Mutating a nanobody against a polymerase nucleotidyl transferase domain-containing protein

The target is a polymerase nucleotidyl transferase domain-containing protein, or possibly one domain of it.

Target sequence: MAPAVAERAVELERLCRLHRVQRLDLFGSAATGAYRADESDLDFLVEFKPTDILGARADSYFGLLEALEELFGHPVDLVVESAIDNPYFRESVEESRTPLYAA

Starting nanobody, numbered sequentially along the chain: EVQVVESGGGLVQPGGSLRLSCAASGFTSSDLVLEMGWYRQAPGNQHERVAIIFSNGKKRYPDSVKGRFTISRDNAKNTGYLQMNSLKSEDTAVYYCATLVASPRGGFNRYWGQGTQVTVSS

Folding the sequences together gives this model.
């Protein structure tokens, strides 16, 4: 796991609670330690707590996305786990996913 | 139901340009399109995201296409575009448009088109 991510564990936990995250994982190069800050985005896999309120889903998604970008100071990729439907992509994510937060 | 249809693919020479279109339909007034993205897949490879535009207007590109590809969206037509310039043989792939949608009862869903072939060859 890239040190820049590991250093922020307390802040990540706070953001996950604030934005109603059920689980947050790191994947891709930052999870494997191959991360290059000038060439790669940080890749996060998220599952949000269930809600029937549509506005709350959008607020959680953009709220977390914006907070992660602010925390790390550059763009991030935020992938919603329940929205993955490509089995090859799901397998690739599973190979590198590293837990960051679980509610 | 929600449908996504790509168009604009074709054969082009190295250094050439193409503009892909992504028409999305079938949303209800209660659906929120959170992002629209372009992905590509060459034979034997996994999907690579090559562009994304969020509903707030922010755009993202991987380094492999940054400076060459531009994503845009016409919200009135619910249509996305990918302008691809300075094309290379490495850009040869099937290009897919996908949307991430939040709906009142369905949570988050991603809808994919069937793809459009882009071939960069002399």
């Amino acid at each position: 796991m890239a040190p820049a991510v590991a250093e922020r564990a307390v802040e990540l936990e706070r953001l996950c609670r604030l934005h109603r995250v059920q689980r947050l994982d790191l994947f891709g190069s930052a999870a494997t330690g191959a991360y290059r800050a000038d060439e790669s985005d940080l890749d996060f896999l998220v599952e949000f707590k269930p809600t029937d309120i549509l506005g709350a889903r959008a607020d959680s998604y953009f709220g977390l996305l914006e907070a992660l970008e602010e925390l790390f100071g550059h763009p991030v990729d935020l992938v919603v786990e329940s929205a993955i439907d490509n089995p090859y992509f799901r397998e690739s994510v599973e190979e590198s996913r590293t837990p960051l937060y679980a509610a | 139901e929600v449908q996504v249809v790509e168009s604009g693919g074709g054969l082009v020479q190295p250094g050439g340009s193409l503009r892909l279109s992504c028409a999305a339909s079938g949303f209800t007034s209660s659906d929120l399109v959170l992002e629209m993205g372009w992905y590509r897949q060459a034979p034997g490879n996994q999907h690579e995201r090559v562009a994304i535009i969020f509903s707030n207007g922010k755009k993202r590109y991987p380094d492999s296409v940054k400076g060459r590809f531009t994503i845009s969206r016409d919200n009135a037509k619910n249509t996305g575009y990918l302008q691809m310039n300075s094309l290379k043989s490495e850009d040869t792939a099937v290009y897919y448009c996908a949307t991430l949608v939040a709906s009142p009862r369905g949570g988050f869903n991603r809808y994919w088109g069937q793809g459009t072939q882009v071939t960069v060859s002399s």

Nothing here is measured in a laboratory: structures and effects on binding alike are computer predictions.

1. What happens when the binder takes two mutations in its CDR3 loop, F108M and R110V? The starting nanobody is the baseline, the design to beat, and it has no reliable placement on the target, so neither old residue has known partners. The pair is predicted to weaken binding and is dropped. The variant cannot be placed reliably either. It gives up an aromatic ring and a long, charged side chain at once, so the cost cannot be assigned to one or the other.

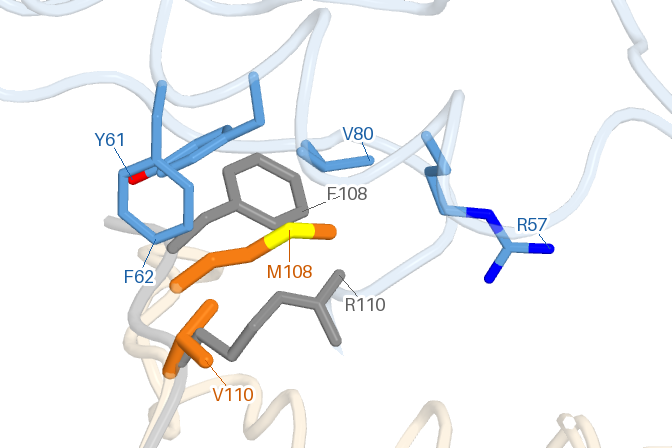
F108M and R110V are shown with target R57, Y61, F62 and V80, the old binder laid onto the new pose, with old side chains gray, new ones orange and target residues blue. The close-ups each come from a single predicted structure, whose polar contacts are dashed; the text goes by what most predictions agree on, which may be fewer bonds.

2. How does the binder fare with R110N alone? This swaps the CDR3 arginine, whose contacts are unknown, for a short, neutral amide. The mutation is computed to be unfavorable, and the baseline stands. Asparagine can still form hydrogen bonds, though with much less reach, but the binder's position remains too uncertain to say whether reach matters here.

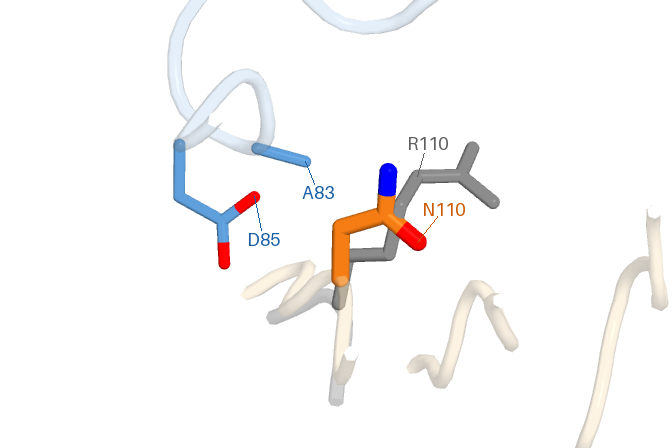
R110N is shown with target A83 and D85.

3. What comes of pairing R60E in the binder's CDR2 with S103F in CDR3? The first reverses a charge and the second replaces a small hydroxyl side chain with a large ring, both at positions without established contacts. This variant is expected to be a weaker binder and is set aside. With no trustworthy arrangement of the complex, the charge, the bulk or both could be responsible.

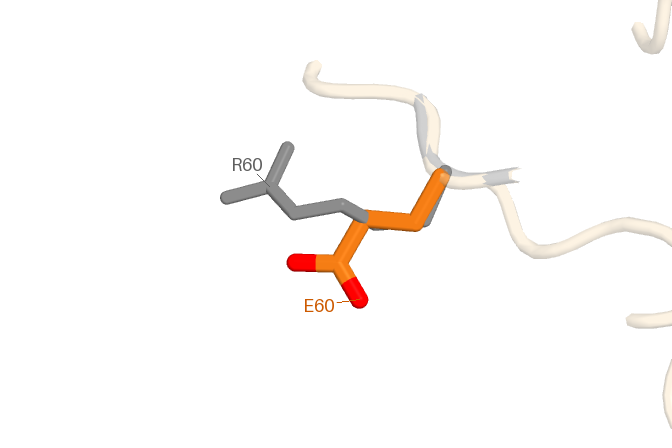
R60E is shown with the old binder laid onto the new pose and no target residue near enough to draw.

4. Does G107W help or hurt? It puts the largest side chain on a binder CDR3 glycine that has no assignable partner. Binding is predicted to weaken, so glycine stays. The variant offers no dependable contacts to explain this. Glycine permits backbone turns that other residues resist, so tryptophan may distort the loop, or it may simply lack room.

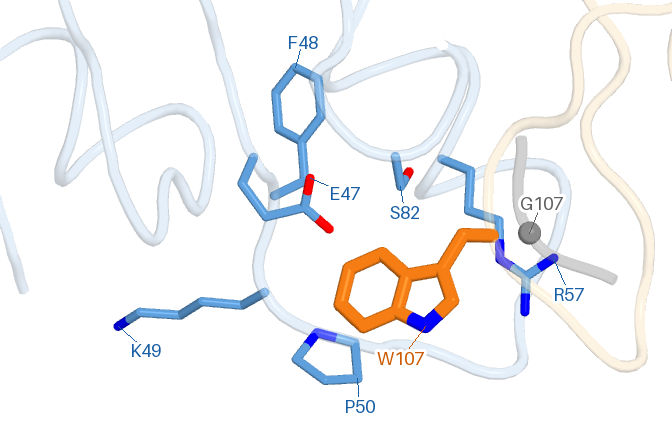
G107W is shown with target E47, F48, K49, P50, R57 and S82.

5. What if the binder loses a hydroxyl in CDR2 and gains one in CDR3, through S55A and F108Y? What the serine and phenylalanine touch is unresolved. Predicted binding is about the same, and neither mutation is carried forward. The complex is still ill defined. Both changes are conservative, and tyrosine keeps the ring at 108, so each may be tolerated, although opposing effects could also cancel.

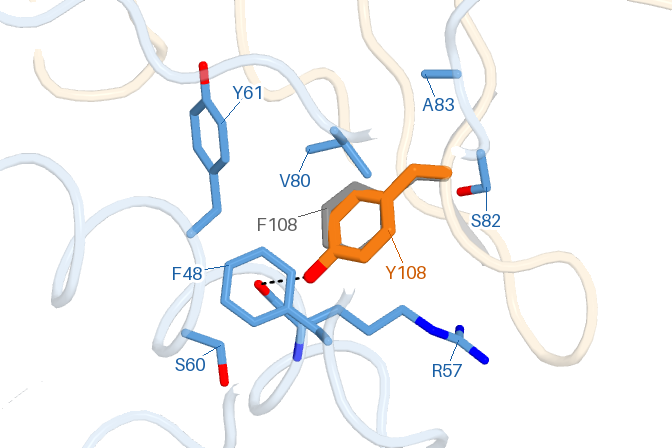
F108Y is shown with target F48, R57, S60, Y61, V80, S82 and A83.

6. How does the binder's CDR3 respond to P104H? The proline, which cannot yet be located against the target, gives way to a polar ring on a freer backbone. The mutation is computed to be roughly neutral, and the baseline keeps proline. No clear binding position emerges. The result suggests that proline's rigidity is not decisive in this sequence.

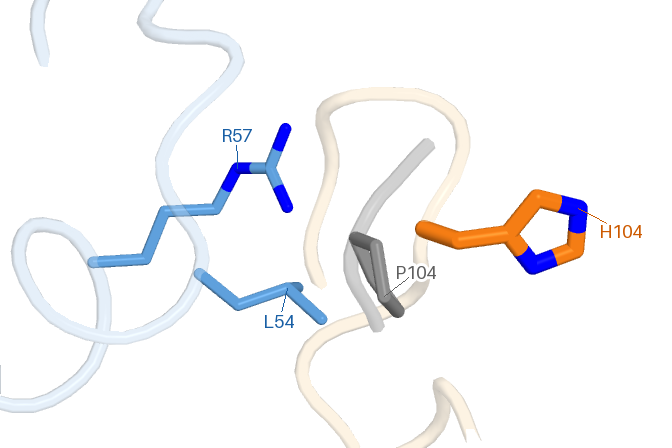
P104H is shown with target L54 and R57.

7. What does R60L do in the binder's CDR2? It exchanges an arginine of undetermined contacts for a shorter, purely hydrophobic side chain. The result is expected to be a weaker binder, and arginine is retained. The variant's placement is uncertain, but this mutation stands alone, unlike R60E in trial 3. Both remove the positive charge, which hints that the charge is useful.

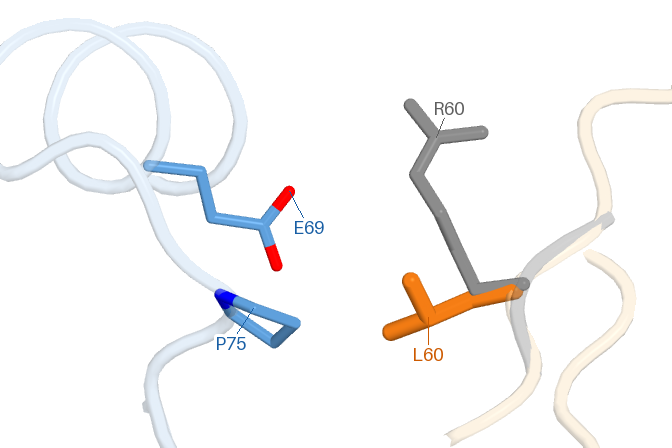
R60L is shown with target E69 and P75, the old binder laid onto the new pose.

8. What follows from trimming the binder's R110 to a methyl group with R110A? This CDR3 arginine still has no identifiable partner. The trim is predicted to weaken binding and is not kept. No reliable contacts account for it. Alanine, asparagine and, in a pair, valine have now all fallen short here. Each is both much smaller than arginine and uncharged, so these trials cannot separate size from charge.

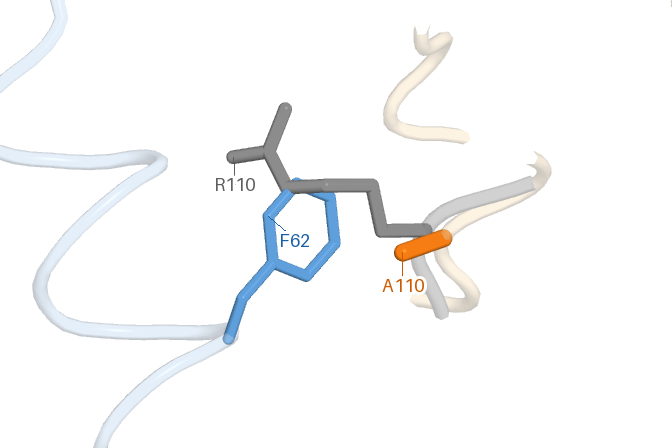
R110A is shown with target F62, the old binder laid onto the new pose.

9. How does removing an acid from the binder's CDR1, with E35A, affect the design? The glutamate's partners cannot be read from the baseline. The change is computed to be unfavorable, so E35 remains. The variant also lacks a settled position. A carboxylate can accept hydrogen bonds that alanine cannot, so a lost polar interaction is one plausible cause.

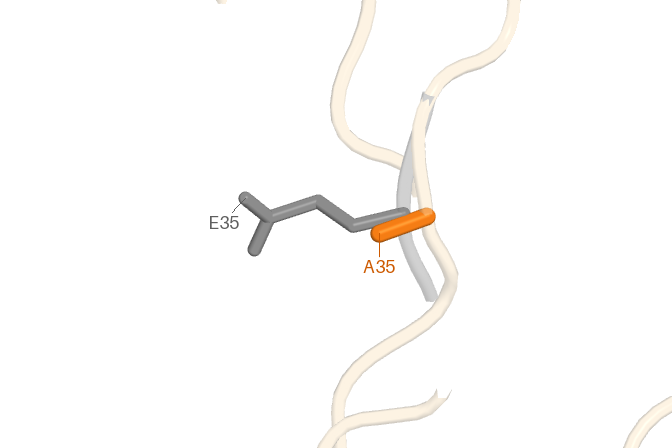
E35A is shown with the old binder laid onto the new pose and no target residue within drawing range.

10. What happens when one ring replaces another in the binder's CDR3, as in F108H? The phenylalanine's surroundings remain uncertain. The histidine variant is expected to be a weaker binder and is discarded. Its contacts are no clearer, but histidine is smaller and more polar than phenylalanine. Since the pair containing tyrosine holds level and the pair containing methionine does not, position 108 may prefer a large, mostly hydrophobic ring.

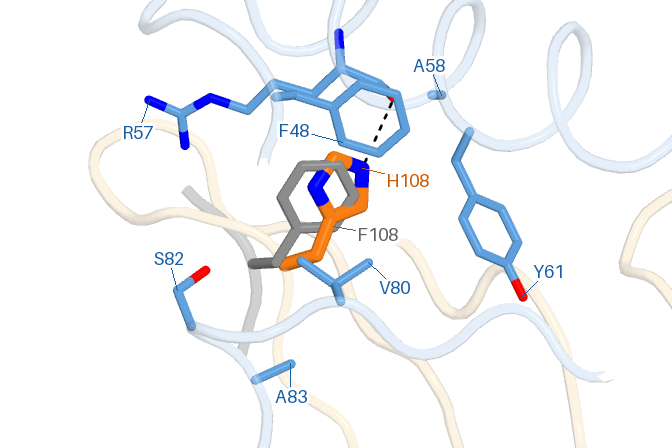
F108H is shown with target F48, R57, A58, Y61, V80, S82 and A83.

11. Does S30N change anything? It trades one small polar residue for another in the binder's CDR1, where the serine has no known target contact. Binding is predicted to be essentially unchanged, and the baseline keeps serine. The complex stays unresolved, and the similar chemistry of the two side chains may be why little happens.

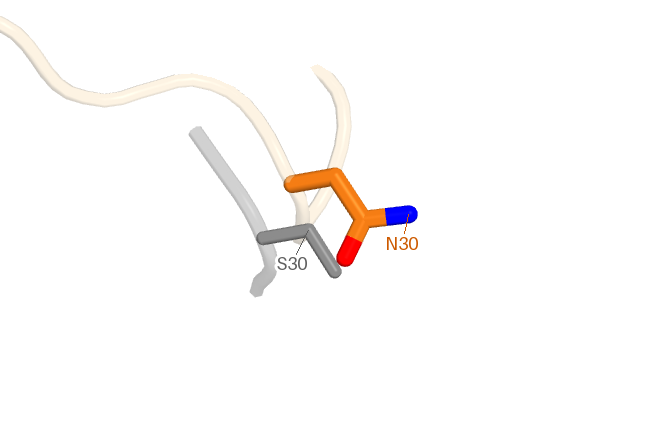
S30N is shown with no target residue close enough to draw.

12. What is the combined effect of L34K in the binder's CDR1 and L100F in CDR3? Two leucines, neither with a definite partner, become a charged lysine and a bulkier phenylalanine. Together the mutations are computed to be unfavorable, and both leucines stay. Burying a charge or crowding a ring could each be costly, but there is no credible geometry to decide between them.

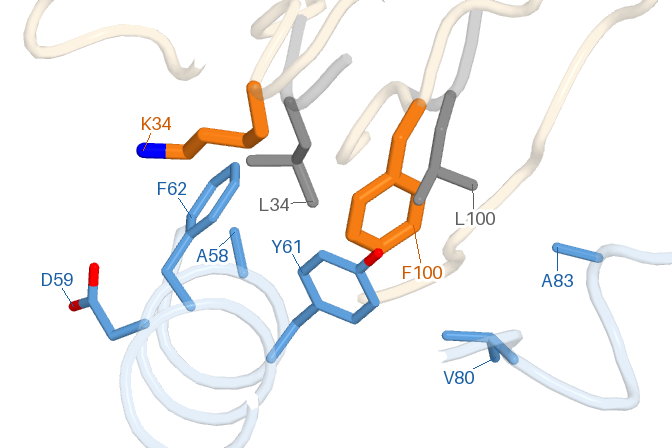
L34K and L100F are shown with target A58, D59, Y61, F62, V80 and A83.

13. What about L34Q by itself? The same CDR1 leucine of the binder, its contacts still unknown, now becomes polar without becoming charged. This is predicted to weaken binding, leaving the starting design as the baseline. Again the binder cannot be placed with confidence. Glutamine and lysine both replace a branched hydrocarbon with a polar tip, so position 34 probably benefits from being hydrophobic.

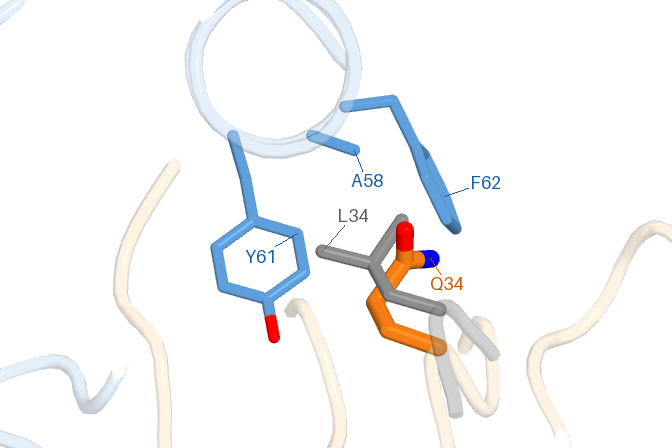
L34Q is shown with target A58, Y61 and F62.

14. How does the binder fare with two longer side chains in CDR3, A102L and N109R? Neither the alanine nor the asparagine has contacts that can be trusted. The pair is predicted to strengthen binding, and this design becomes the baseline. The binder now has a credible position on the target. Its L102 rests against L54, R57 and A58 in a helical stretch of the target, while its R109 only grazes target A83. Leucine suits such a patch, since even arginine offers a hydrocarbon stem to lean on. That extra nonpolar contact could explain the gain, but the mutations arrive together and neither can take sole credit.

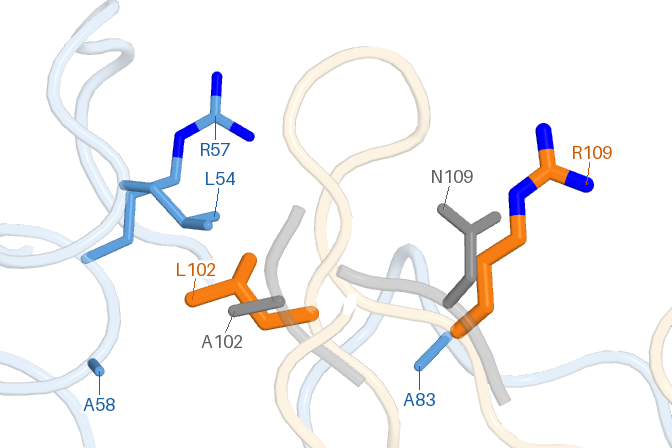
A102L and N109R are shown with target L54, R57, A58 and A83.

15. What does adding a hydroxyl with F54Y do? In the baseline, this CDR2 phenylalanine of the binder lies against F62 and L65 on a target helix. The mutation is computed to be favorable and joins the baseline. Y54 touches the same residues, keeping an aromatic ring on a hydrophobic surface. No hydrogen bond from the new hydroxyl to the target appears, so the contacts leave the gain unexplained.

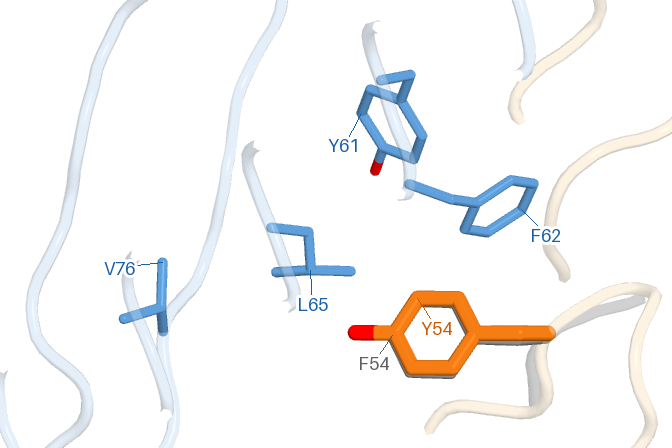
F54Y is shown with target Y61, F62, L65 and V76.

16. What happens with G106Y, which adds a large ring to the binder's CDR3? The glycine makes no consistent contact with the target. The variant is expected to be a stronger binder, and Y106 is carried forward. The tyrosine finds no lasting partner on the target either, so direct contact does not explain the result. Replacing glycine may restrict the loop to shapes that suit the interface. Any such benefit depends on the site, side chain or surrounding sequence, given the predicted loss from G107W next door.

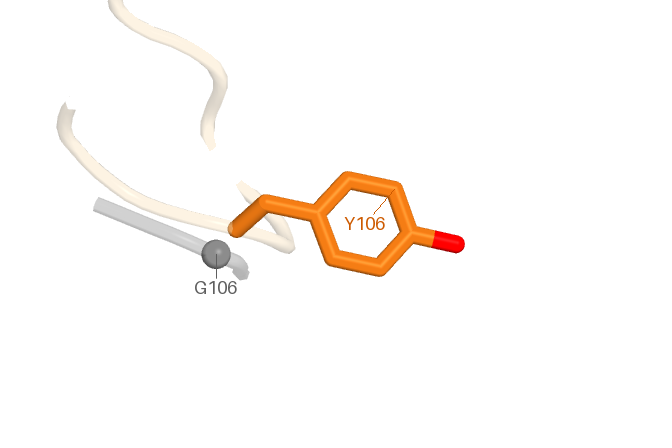
G106Y is shown with no target residue near enough to draw.

17. How does this baseline respond to R60E alone? The binder's CDR2 arginine forms a salt bridge with E69 on a target helix. The reversal is predicted to weaken binding greatly, and R60 stays. The variant no longer has a reliable position on the target at all. Glutamate would set one negative charge against another, probably turning attraction into repulsion. A need for positive charge here also fits R60L in trial 7 and the pair in trial 3.

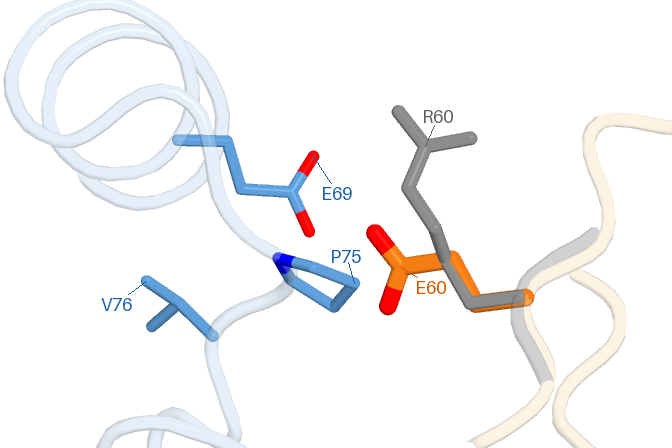
R60E is shown with target E69, P75 and V76, the variant laid onto the earlier design's pose.

18. What does R110L do at a CDR3 position where the binder's arginine only brushes target A83? It is computed to be favorable and enters the baseline. L110 nestles against target A83 and F89, and its backbone forms a hydrogen bond with the backbone of A83. Elsewhere, the binder's framework Y39 gains a hydrogen bond to target D77 and close contact with D77 and F89. Leucine seems to have the size and nonpolar character to fill this site, perhaps seating the neighboring framework more closely. Alanine and valine may be too short and asparagine too polar, although those trials use the starting sequence, and valine comes with a second mutation.

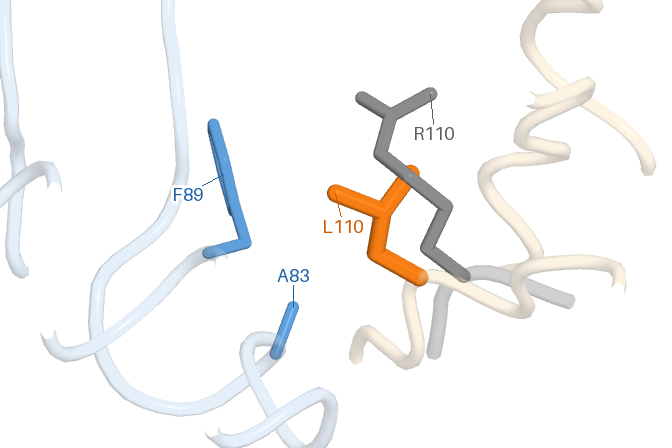
R110L is shown with target A83 and F89.

19. With these changes in place, what is the effect of Y54F, which restores the binder's original CDR2 residue? The tyrosine sits against target F62 and L65. The reverted design is expected to be a weaker binder, so the baseline keeps Y54. Phenylalanine retains the same local partners, but binder Y39 loses its hydrogen bond and packing with target D77, and binder H47 loses its hydrogen bond to target S92. The outcome agrees with trial 15. The hydroxyl may influence how the whole nanobody sits, though the local contacts do not show how.

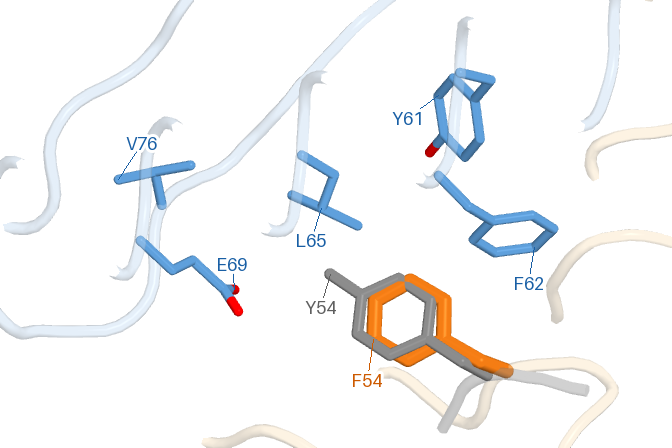
Y54F is shown with target Y61, F62, L65, E69 and V76.

The best design overall comes from trial 18 and carries F54Y, A102L, G106Y, N109R and R110L. It is expected to be a far stronger binder than the starting nanobody, and its interface is predicted with moderate confidence.

Final sequence: EVQVVESGGGLVQPGGSLRLSCAASGFTSSDLVLEMGWYRQAPGNQHERVAIIYSNGKKRYPDSVKGRFTISRDNAKNTGYLQMNSLKSEDTAVYYCATLVLSPRYGFRLYWGQGTQVTVSS

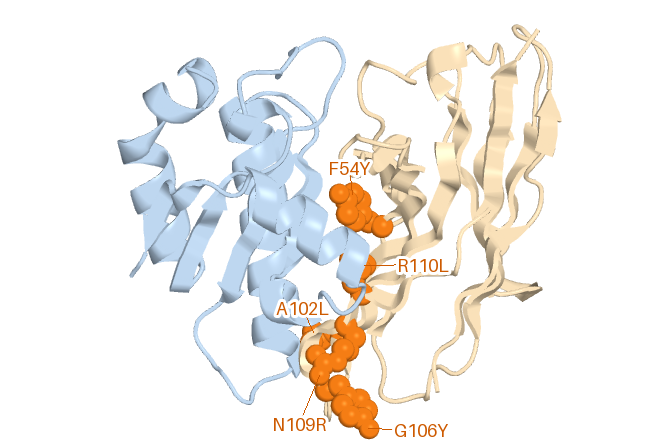
The whole final complex is shown with the target pale blue, the binder pale orange and the side chains that differ from the start as orange spheres.

Against this target, the predictions favor hydrophobic and aromatic side chains over the helical surface from target L54 to L65. Binder L102 covers target L54, R57 and A58, with binder L32 and P104 also meeting L54. Binder L100 lies against target Y61, and binder F108 against R57, Y61 and V80. Target F62 is met by binder L34 and Y54, and tyrosine is preferred to phenylalanine at 54 in both directions of the swap. At another nonpolar patch, target A83 and F89, leucine is the favored residue of those tried at binder position 110, with framework W112 alongside on target N86 and F89. Tyrosine is also favored over glycine at binder position 106, apparently for an indirect reason.

Around these patches, the predictions favor positive charges facing the target's acids. Binder R60, paired with target E69, has the firmest support. Binder K58 also forms a salt bridge with target E66, as does binder R49 with target D41 and D77. Hydrogen bonds link binder E35 to target Y61 and binder R109 to the backbone of target S82. The framework contributes more: binder Y39, Q46 and H47 bond to target D77, S96 and S92 respectively, and binder P62 to S64 lie along the target loop from D38 to S40. K58 and these framework residues are never mutated, so their roles rest on the modelled structure alone.

The predictions argue most strongly against an acid at binder position 60, and also against leucine there. They disfavor a polar residue at 34, alanine at 35, tryptophan at 107, histidine at 108, and alanine or asparagine at 110, with the caution that these results come from designs whose position on the target is uncertain. What they favor overall is a binder that covers the target's nonpolar patches with leucines and aromatic rings while keeping basic side chains opposite the nearby acids.